Engineer: A methionine lies in the helical binding site of our target, a dinitrogenase iron-molybdenum cofactor biosynthesis protein from unclassified Bacillota. The binder is a 67-residue minibinder.

The target sequence is: MKIAVASMQEEVSQHFGHCEKFKVFTIVDNAVTSVEEIINPAQHSHGQLPAMLMQYGVNIVIAGGIGTGAKQLLQKADILVYSGVNGNVEEAVHLYLSGKLVDANTDCGHHHGDDHNHGQHNGHHH

The starting binder is: RSAREILREAQNIVRELKRGASPEEYEGIAEFAIMWVIQEARRNGISERELRRLLRDARRFLRRVLQ

The two are predicted to dock like this:
């Protein structure tokens, strides 16, 4: 399984399309086995990043923010999207692996914040 | 899924994406559609010869609808 994190230095980027790079984590048996960096070229058309991540075999994308068009493309490729994520890249991946990463896809509204635990593929751990 | 079914679904995806897109987004939609077709063809064991034909048909469709 591969998790791509839209990254600015060591932090989750608030802009999927304008991040510095994608850090791609390979997961085997719920553990990180390798990390690769894919530099985001300075100029992209709308669909180039989702197409690139598809070619790389990415299953999950983590970003702070993502445009509706890019999200639709990733979803058509069966890539799960976690948006509204902040903080350190490696901590975000750890939160995902422990089933604690919150997807902004919830309609919690603004008065609940964004620290709800939500995972789609958890469960083997218990 | 057959090559014909893959092409049909790719066409539906492109039409849906076009409705929400401006013309400067068309190149990216086309690149996505081509990669999506390649990925689906590999998942379904489509031969390399049939994949080349599928991509030719997909590119022809993309030129027609994303001009």
């Amino acid at each position: 399984m591969k998790i791509a994190v839209a990254s600015m230095q060591e932090e989750v980027s608030q802009h999927f399309g304008h991040c510095e790079k994608f850090k791609v984590f390979t997961i085997v048996d719920n553990a990180v086995t390798s990390v690769e960096e894919i530099i985001n070229p300075a100029q992209h058309s709308h669909g180039q990043l989702p197409a690139m991540l598809m070619q790389y075999g990415v299953n999950i994308v983590i970003a702070g923010g993502i445009g509706t068009g890019a999200k639709q493309l990733l979803q058509k490729a069966d890539i799960l999207v976690y948006s509204g994520v902040n903080g350190n890249v490696e901590e975000a991946v750890h939160l995902y692996l422990s089933g604690k990463l919150v997807d902004a896809n919830t309609d919690c509204g603004h008065h609940h914040g964004d620290d709800h635990n939500h995972g789609q593929h958890n469960g083997h751990h218990h | 899924r057959s090559a014909r079914e893959i092409l049909r679904e790719a066409q539906n995806i492109v039409r849906e994406l076009k409705r929400g897109a401006s013309p400067e987004e068309y190149e990216g939609i086309a690149e996505f559609a081509i990669m999506w077709v390649i990925q689906e063809a590999r998942r379904n064991g489509i031969s390399e010869r049939e994949l080349r034909r599928l991509l030719r048909d997909a590119r022809r469709f993309l030129r027609r609808v994303l001009q």

How do they meet?

Analyst: Every structure and binding effect here is inferred by computation, not observed. That methionine is the target's Met54, which the binder's second helix covers with Phe32, Met35 and Trp36. From the binder's first helix, Leu17 rests on the target's Leu73, and Glu16 forms a salt bridge with its Lys76.

Engineer: The binder's Glu31 lies against the target's Gln48 and hydrogen-bonds to it. Does E31A sacrifice binding strength?

Analyst: No, predicted strength improves greatly, and E31A is carried forward. Ala31 still touches Gln48, whose hydrogen bond now comes from the binder's Glu27, although contacts with the target's Ser45 and Lys76 lapse elsewhere. A small side chain may fit here without the cost of partly burying a charge.

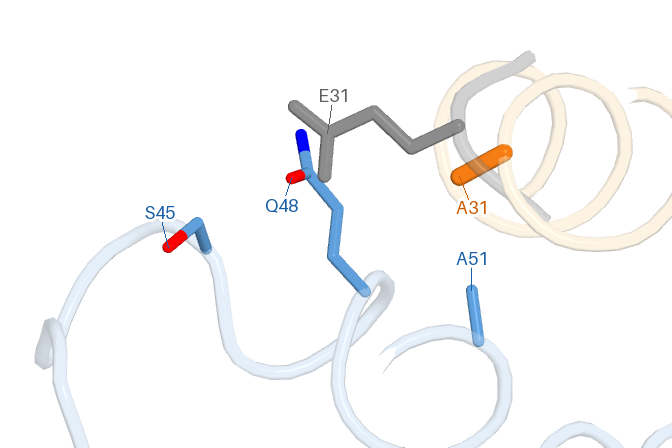
E31A near the target's Ser45, Gln48 and Ala51, with the old side chain gray, the new one orange and target residues blue. Dashes in these pictures mark polar contacts in a single prediction; the text goes by what most predictions agree on, which may be fewer bonds.

Engineer: The binder's Met35 sits against the target's Met54 and Gln55. Does M35A make it a weaker binder?

Analyst: Yes, a much weaker one in the prediction. Ala35 touches both residues and the target's Ala51, but the binder's Gln39 loses its hydrogen bond to the Met54 backbone. A methyl group probably buries too little of this surface.

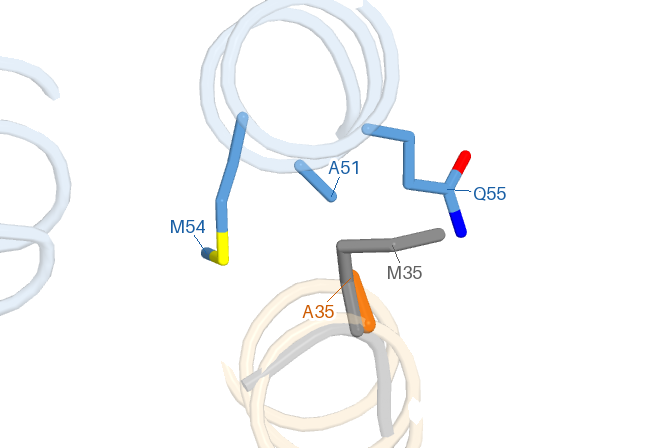
M35A with the target's Ala51, Met54 and Gln55.

Engineer: In the binder, Leu17 touches the target's Leu73, Ser22 is in a loop with no lasting contact, and Gln39 rests on Met54, bonding to its backbone. Would L17I, S22D and Q39K together make binding worse or better?

Analyst: Much worse, as modelled. Ile17 reaches the target's Gln72 as well as Leu73, Asp22 stays clear, and Lys39 touches Met54 without the hydrogen bond. A charge beside methionine may be costly, but the replacements cannot be judged separately.

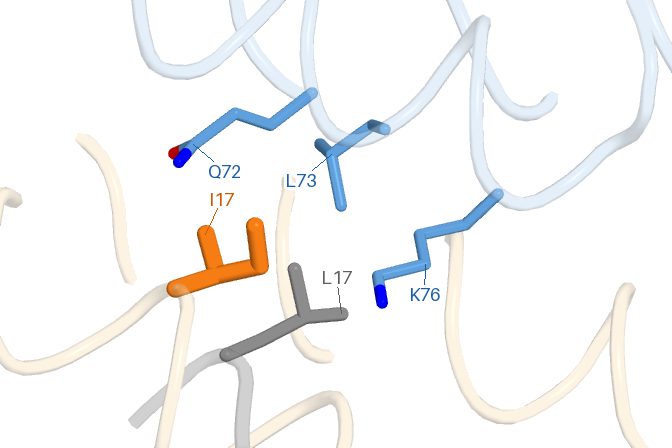
L17I with the target's Gln72, Leu73 and Lys76.

Engineer: Does L17M alone, at that same contact with the target's Leu73, sacrifice strength?

Analyst: Yes, computed strength falls. Met17 still meets Leu73, so the contacts do not explain it. Methionine's more flexible chain may cost more to hold in place.

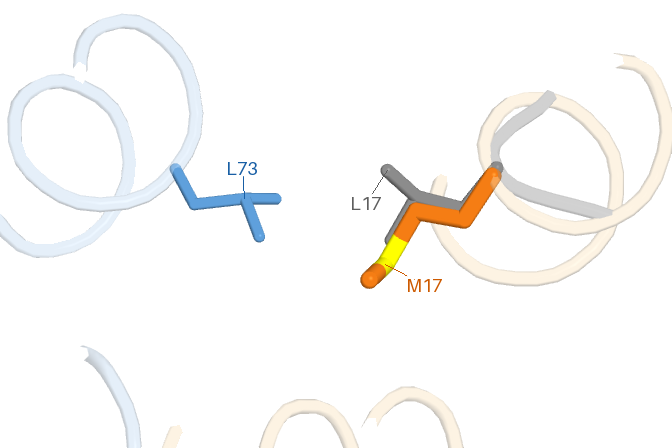
L17M beside the target's Leu73, with the old binder laid onto the new pose.

Engineer: The binder's Ala31 touches Gln48, its Phe32 nestles among the target's Met54, Leu73, Lys76 and Ala77, and its Trp36 only grazes Met54 and Lys76. Is a mutant with A31V, F32L and W36R weaker?

Analyst: Yes, it is predicted to be far weaker. It has no reliable placement on the target, so I cannot describe new contacts. Removing both aromatic side chains may strip away too much nonpolar surface, though no one replacement can be blamed.

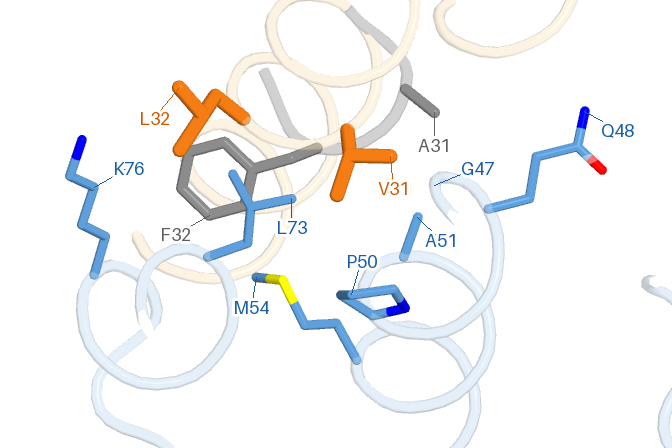
F32L and A31V with target residues including Gln48, Met54, Leu73 and Lys76.

Engineer: Take the binder's Glu16, paired with Lys76, its Leu17 on Leu73, and its Phe32 between Met54 and Leu73. Would E16Q, L17F and F32Y be worse or better?

Analyst: The prediction is far worse. Gln16 hardly reaches Lys76, Phe17 touches Leu73 and Lys76, and Tyr32 hydrogen-bonds to the Leu73 backbone. The binder shifts, trading some hydrogen bonds for others. The lost salt bridge and the added bulk could each contribute.

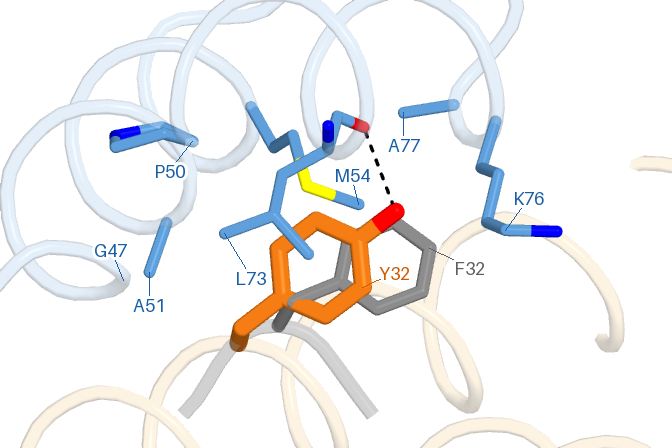
F32Y with target residues including Pro50, Met54, Leu73 and Lys76.

Engineer: The binder's Ile13 just brushes Lys76, next to the Glu16 salt bridge and the Leu17 contact with Leu73. Do I13V, E16P and L17F sacrifice strength?

Analyst: Yes, a great deal of predicted strength. The binder moves: Val13 lies against Lys76, Phe17 reaches the target's His46 along with Leu73, and Pro16 loses contact. The binder's Glu9 takes over the salt bridge. Proline may disturb the first helix, but its effect is not isolated.

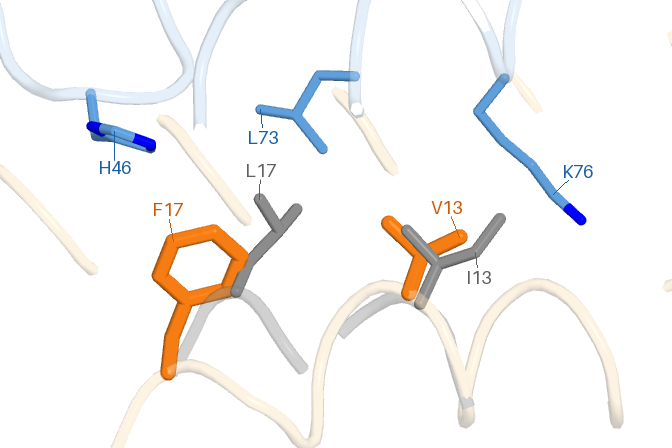
L17F and I13V with the target's His46, Leu73 and Lys76, the old binder laid onto the new pose.

Engineer: The binder's Gly28 makes only glancing contact with the target's Gly47 and Leu73. Does G28D weaken binding?

Analyst: Yes, sharply, in the model. Asp28 presses on Gly47 and finds no charged partner. The chains probably approach too closely here to accommodate that side chain.

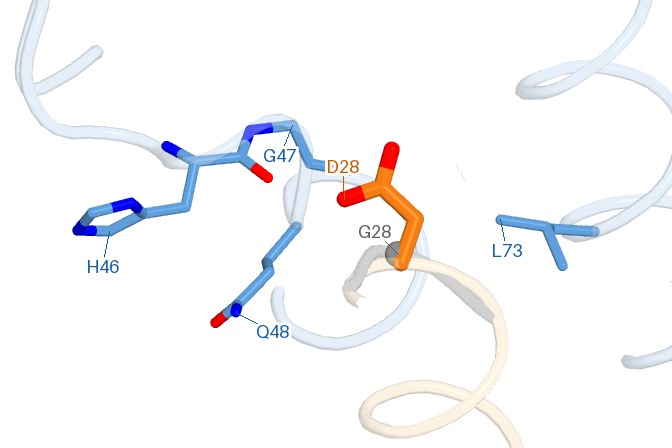
G28D with the target's His46, Gly47, Gln48 and Leu73.

Engineer: Would E16D, at the binder's salt bridge to Lys76, be worse or better?

Analyst: Worse, by the prediction. Asp16 keeps the bridge, so the contacts offer no explanation. Aspartate is shorter and less suited to helices, and either property could matter.

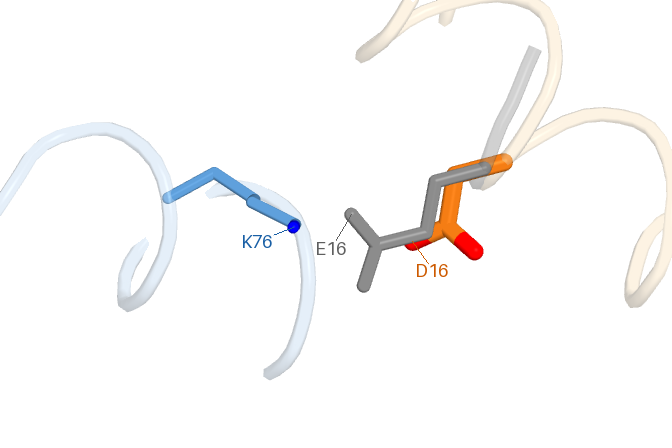
E16D with the target's Lys76.

Engineer: The binder's Leu17 rests on Leu73, its Ile29 skims that residue, and its Phe32 spans from there to Met54. Do L17A, I29M and F32V sacrifice strength?

Analyst: Yes, the predicted loss is large, and no dependable binding arrangement emerges. Shrinking two side chains around Leu73 plausibly leaves the patch poorly covered, though all three replacements come together.

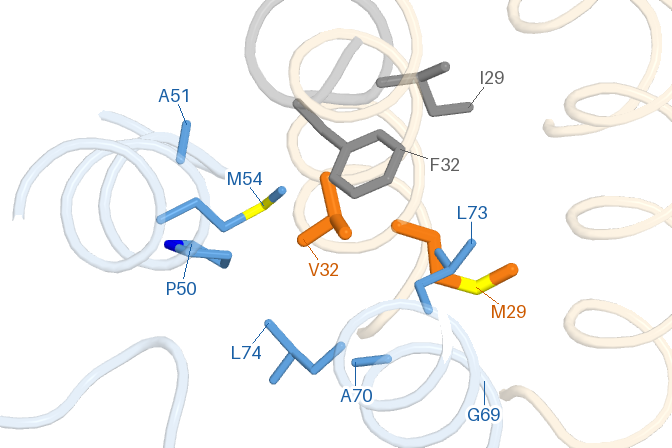
F32V and I29M with target residues including Pro50, Met54, Leu73 and Leu74.

Engineer: The binder's Gln39 touches the target's Met54 and hydrogen-bonds to its backbone. Does Q39L give a weaker binder?

Analyst: Not weaker; stronger, in fact, as computed. Leu39 lies against Met54 without the hydrogen bond, and the binder's Ile13 settles onto Lys76. A compact, branched nonpolar group seems to suit this methionine better than an amide. The best design so far now carries E31A and Q39L.

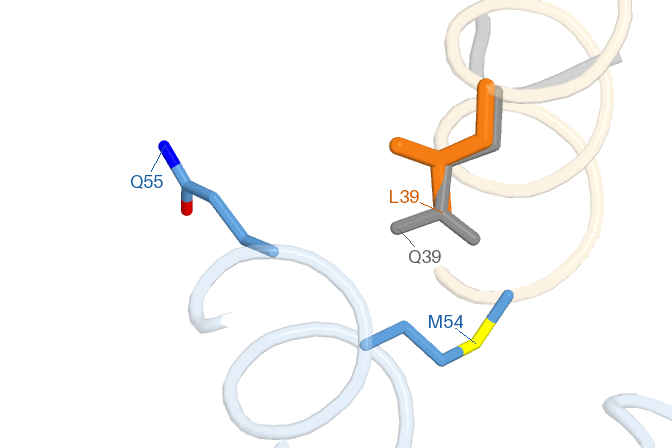
Q39L with the target's Met54 and Gln55.

Engineer: On that design, Gly28 still only grazes the target's Gly47 and Leu73. Would G28Y be worse or better?

Analyst: Far worse, the model says. Tyr28 lies against Gly47, as aspartate does. Since an acid and an aromatic ring both fare badly, lack of room is the likelier cause than charge alone.

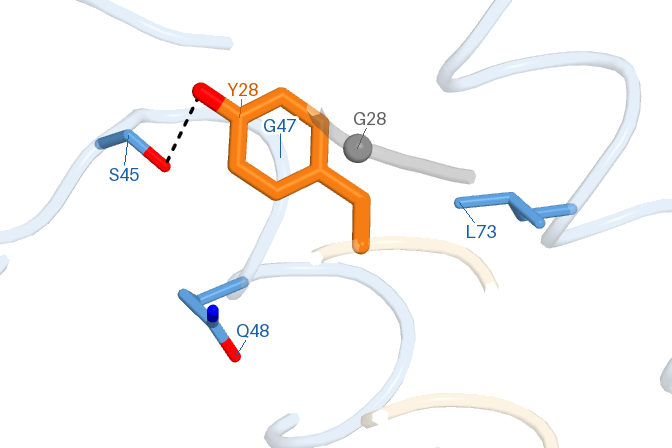
G28Y with the target's Ser45, Gly47, Gln48 and Leu73.

Engineer: The binder's Leu39 now rests on Met54. Does L39R sacrifice strength?

Analyst: Yes, predicted strength drops steeply. Arg39 keeps Met54, reaches the target's Ala77 and hydrogen-bonds to its backbone. Those additions apparently do not repay putting a long, charged chain on a nonpolar surface.

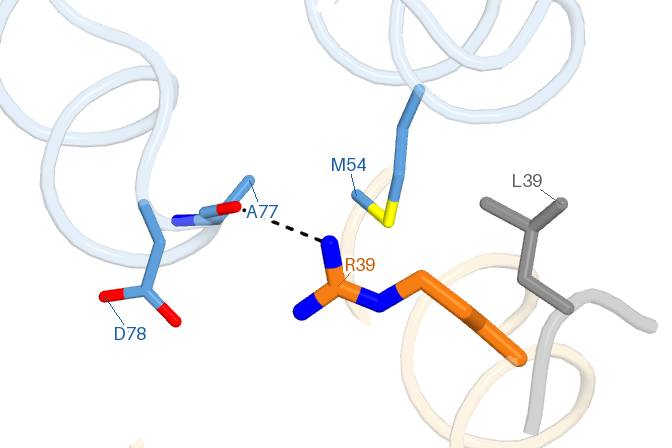
L39R with the target's Met54, Ala77 and Asp78.

Engineer: The binder's Phe32 contacts Met54, Leu73, Lys76 and Ala77. Does F32Q make it weaker?

Analyst: Yes, far weaker in the prediction, with no trustworthy position on the target. A polar amide probably cannot stand in for a broad ring in this largely nonpolar hollow.

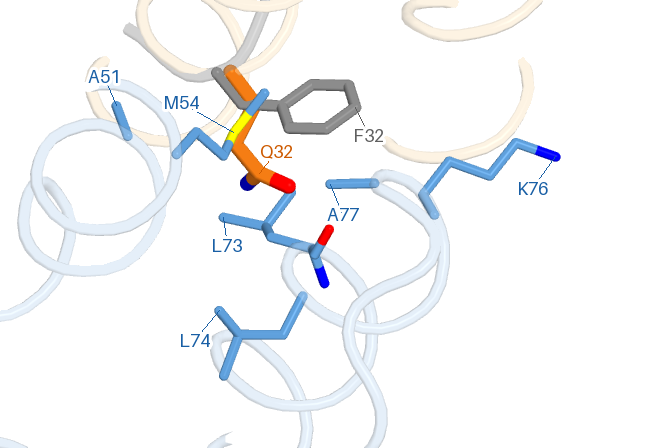
F32Q with target residues including Met54, Leu73, Lys76 and Ala77, the mutant laid onto the earlier design's pose.

Engineer: Would F32L alone, in that same hollow, be worse or better?

Analyst: Much worse, as computed. Leu32 touches the target's Pro50, Leu73 and Lys76 but gives up Met54 and Ala77. Being nonpolar appears insufficient; the side chain must also be large enough to span the site.

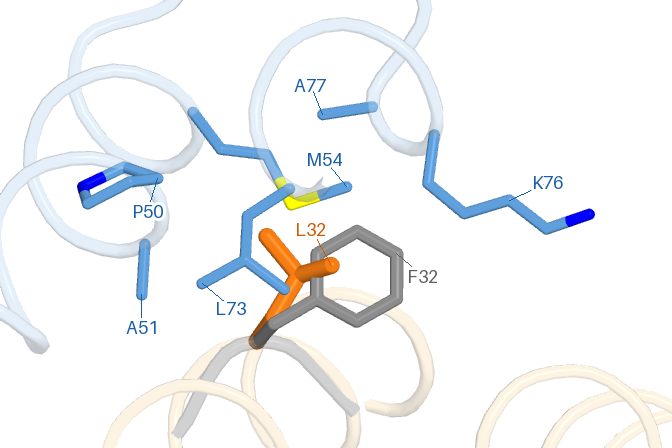
F32L with target residues including Pro50, Met54, Leu73 and Lys76.

Engineer: And F32Y by itself, on the ring between Met54 and Leu73? Does that sacrifice strength?

Analyst: Yes, the modelled loss is large. Tyr32 keeps Met54 and Leu73, hydrogen-bonds to the Leu73 backbone and adds the target's Gly47 and Pro50, but leaves Lys76 and Ala77. The binder shifts and gains polar contacts elsewhere, including a salt bridge from its Arg43 to the target's Asp78. Accommodating the hydroxyl may force a poorer overall fit.

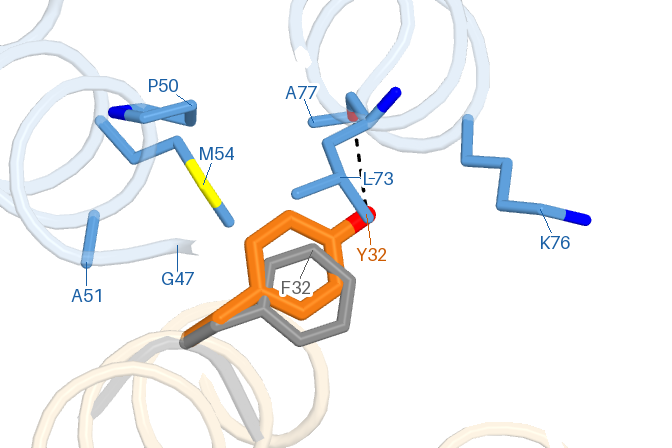
F32Y with target residues including Gly47, Pro50, Met54 and Leu73, the old binder laid onto the new pose.

Engineer: Back at the binder's Leu39, on the target's Met54, does L39M weaken binding?

Analyst: Yes, it is expected to be far weaker. Met39 scarcely reaches Met54. Both side chains are nonpolar, so leucine's branched shape probably matters too.

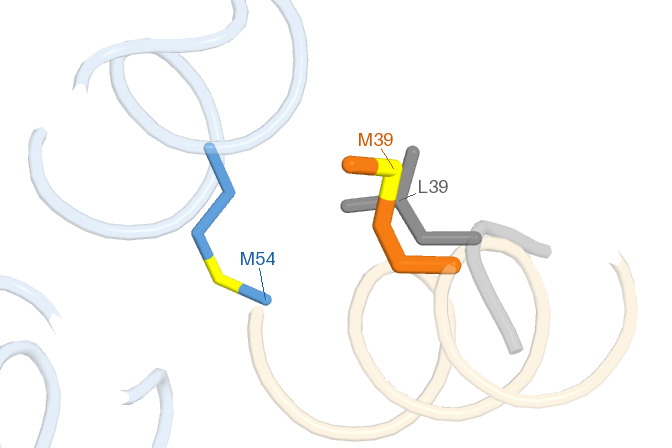
L39M with the target's Met54.

Engineer: The binder's Glu25 brushes the target's Gly69, its Glu27 brushes Ser45 and Gln48, and its Phe32 touches Met54, Leu73, Lys76 and Ala77. Would E25D, E27D and F32W be worse or better?

Analyst: Better, in the prediction, and all three are kept. Asp25 has no lasting contact and Asp27 just grazes Gln48. Trp32 lies against Met54, Leu73 and Lys76 and hydrogen-bonds to the Leu73 backbone. Its ring NH may supply that bond without the shift that accompanies tyrosine, but no mutant separates F32W from the two shortened acids.

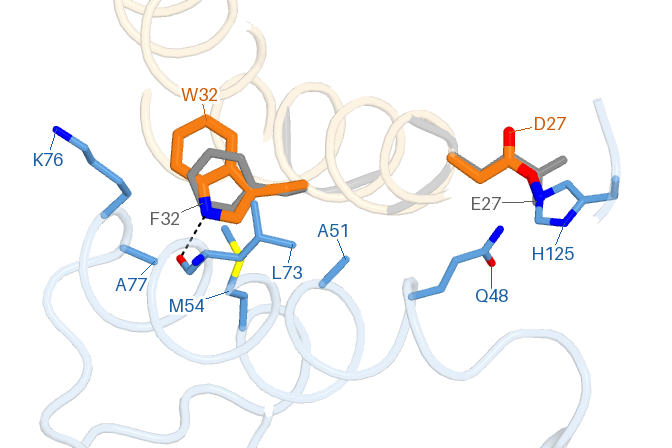
F32W and E27D with target residues including Gln48, Met54, Leu73 and Lys76, the old binder laid onto the new pose.

Engineer: Which design is best overall?

Analyst: That one, carrying E25D, E27D, E31A, F32W and Q39L. It is predicted to bind far better than the start, and its interface is modelled with confidence.

Its sequence is: RSAREILREAQNIVRELKRGASPEDYDGIAAWAIMWVILEARRNGISERELRRLLRDARRFLRRVLQ

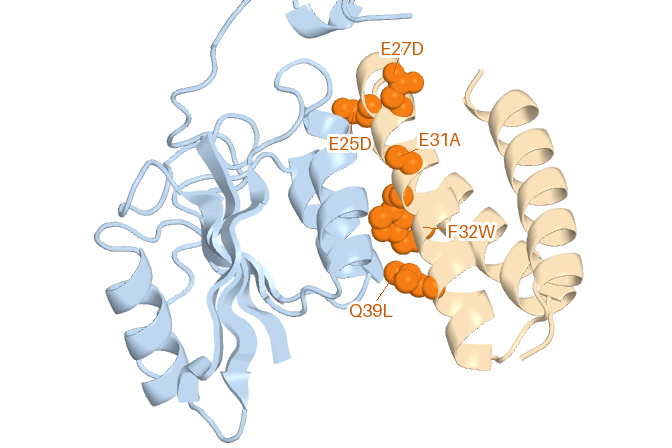
The whole final complex, with the target pale blue, the binder pale orange and side chains that differ from the start as orange spheres.

Engineer: So what does this target want from a binder?

Analyst: The predictions favor close nonpolar cover over the target's Met54 and Leu73. Binder position 32 bridges them and wants a large aromatic ring: phenylalanine, or tryptophan as tested alongside two aspartates. Met35 and Leu39 cover Met54, with Trp36 beside them, though it is never varied alone. Leu17 suits Leu73, while Glu16 pairs with the target's Lys76 and Ile13 rests against it. Near the target's Gly47 and Gln48, small residues are favored: glycine at 28 and alanine at 31.

The predictions argue against aspartate or tyrosine at 28, leucine, glutamine or tyrosine at 32, alanine at 35, and arginine or methionine at 39. Even the mild replacements E16D and L17M cost predicted strength. Here, fit appears to count for more than an added hydrogen bond.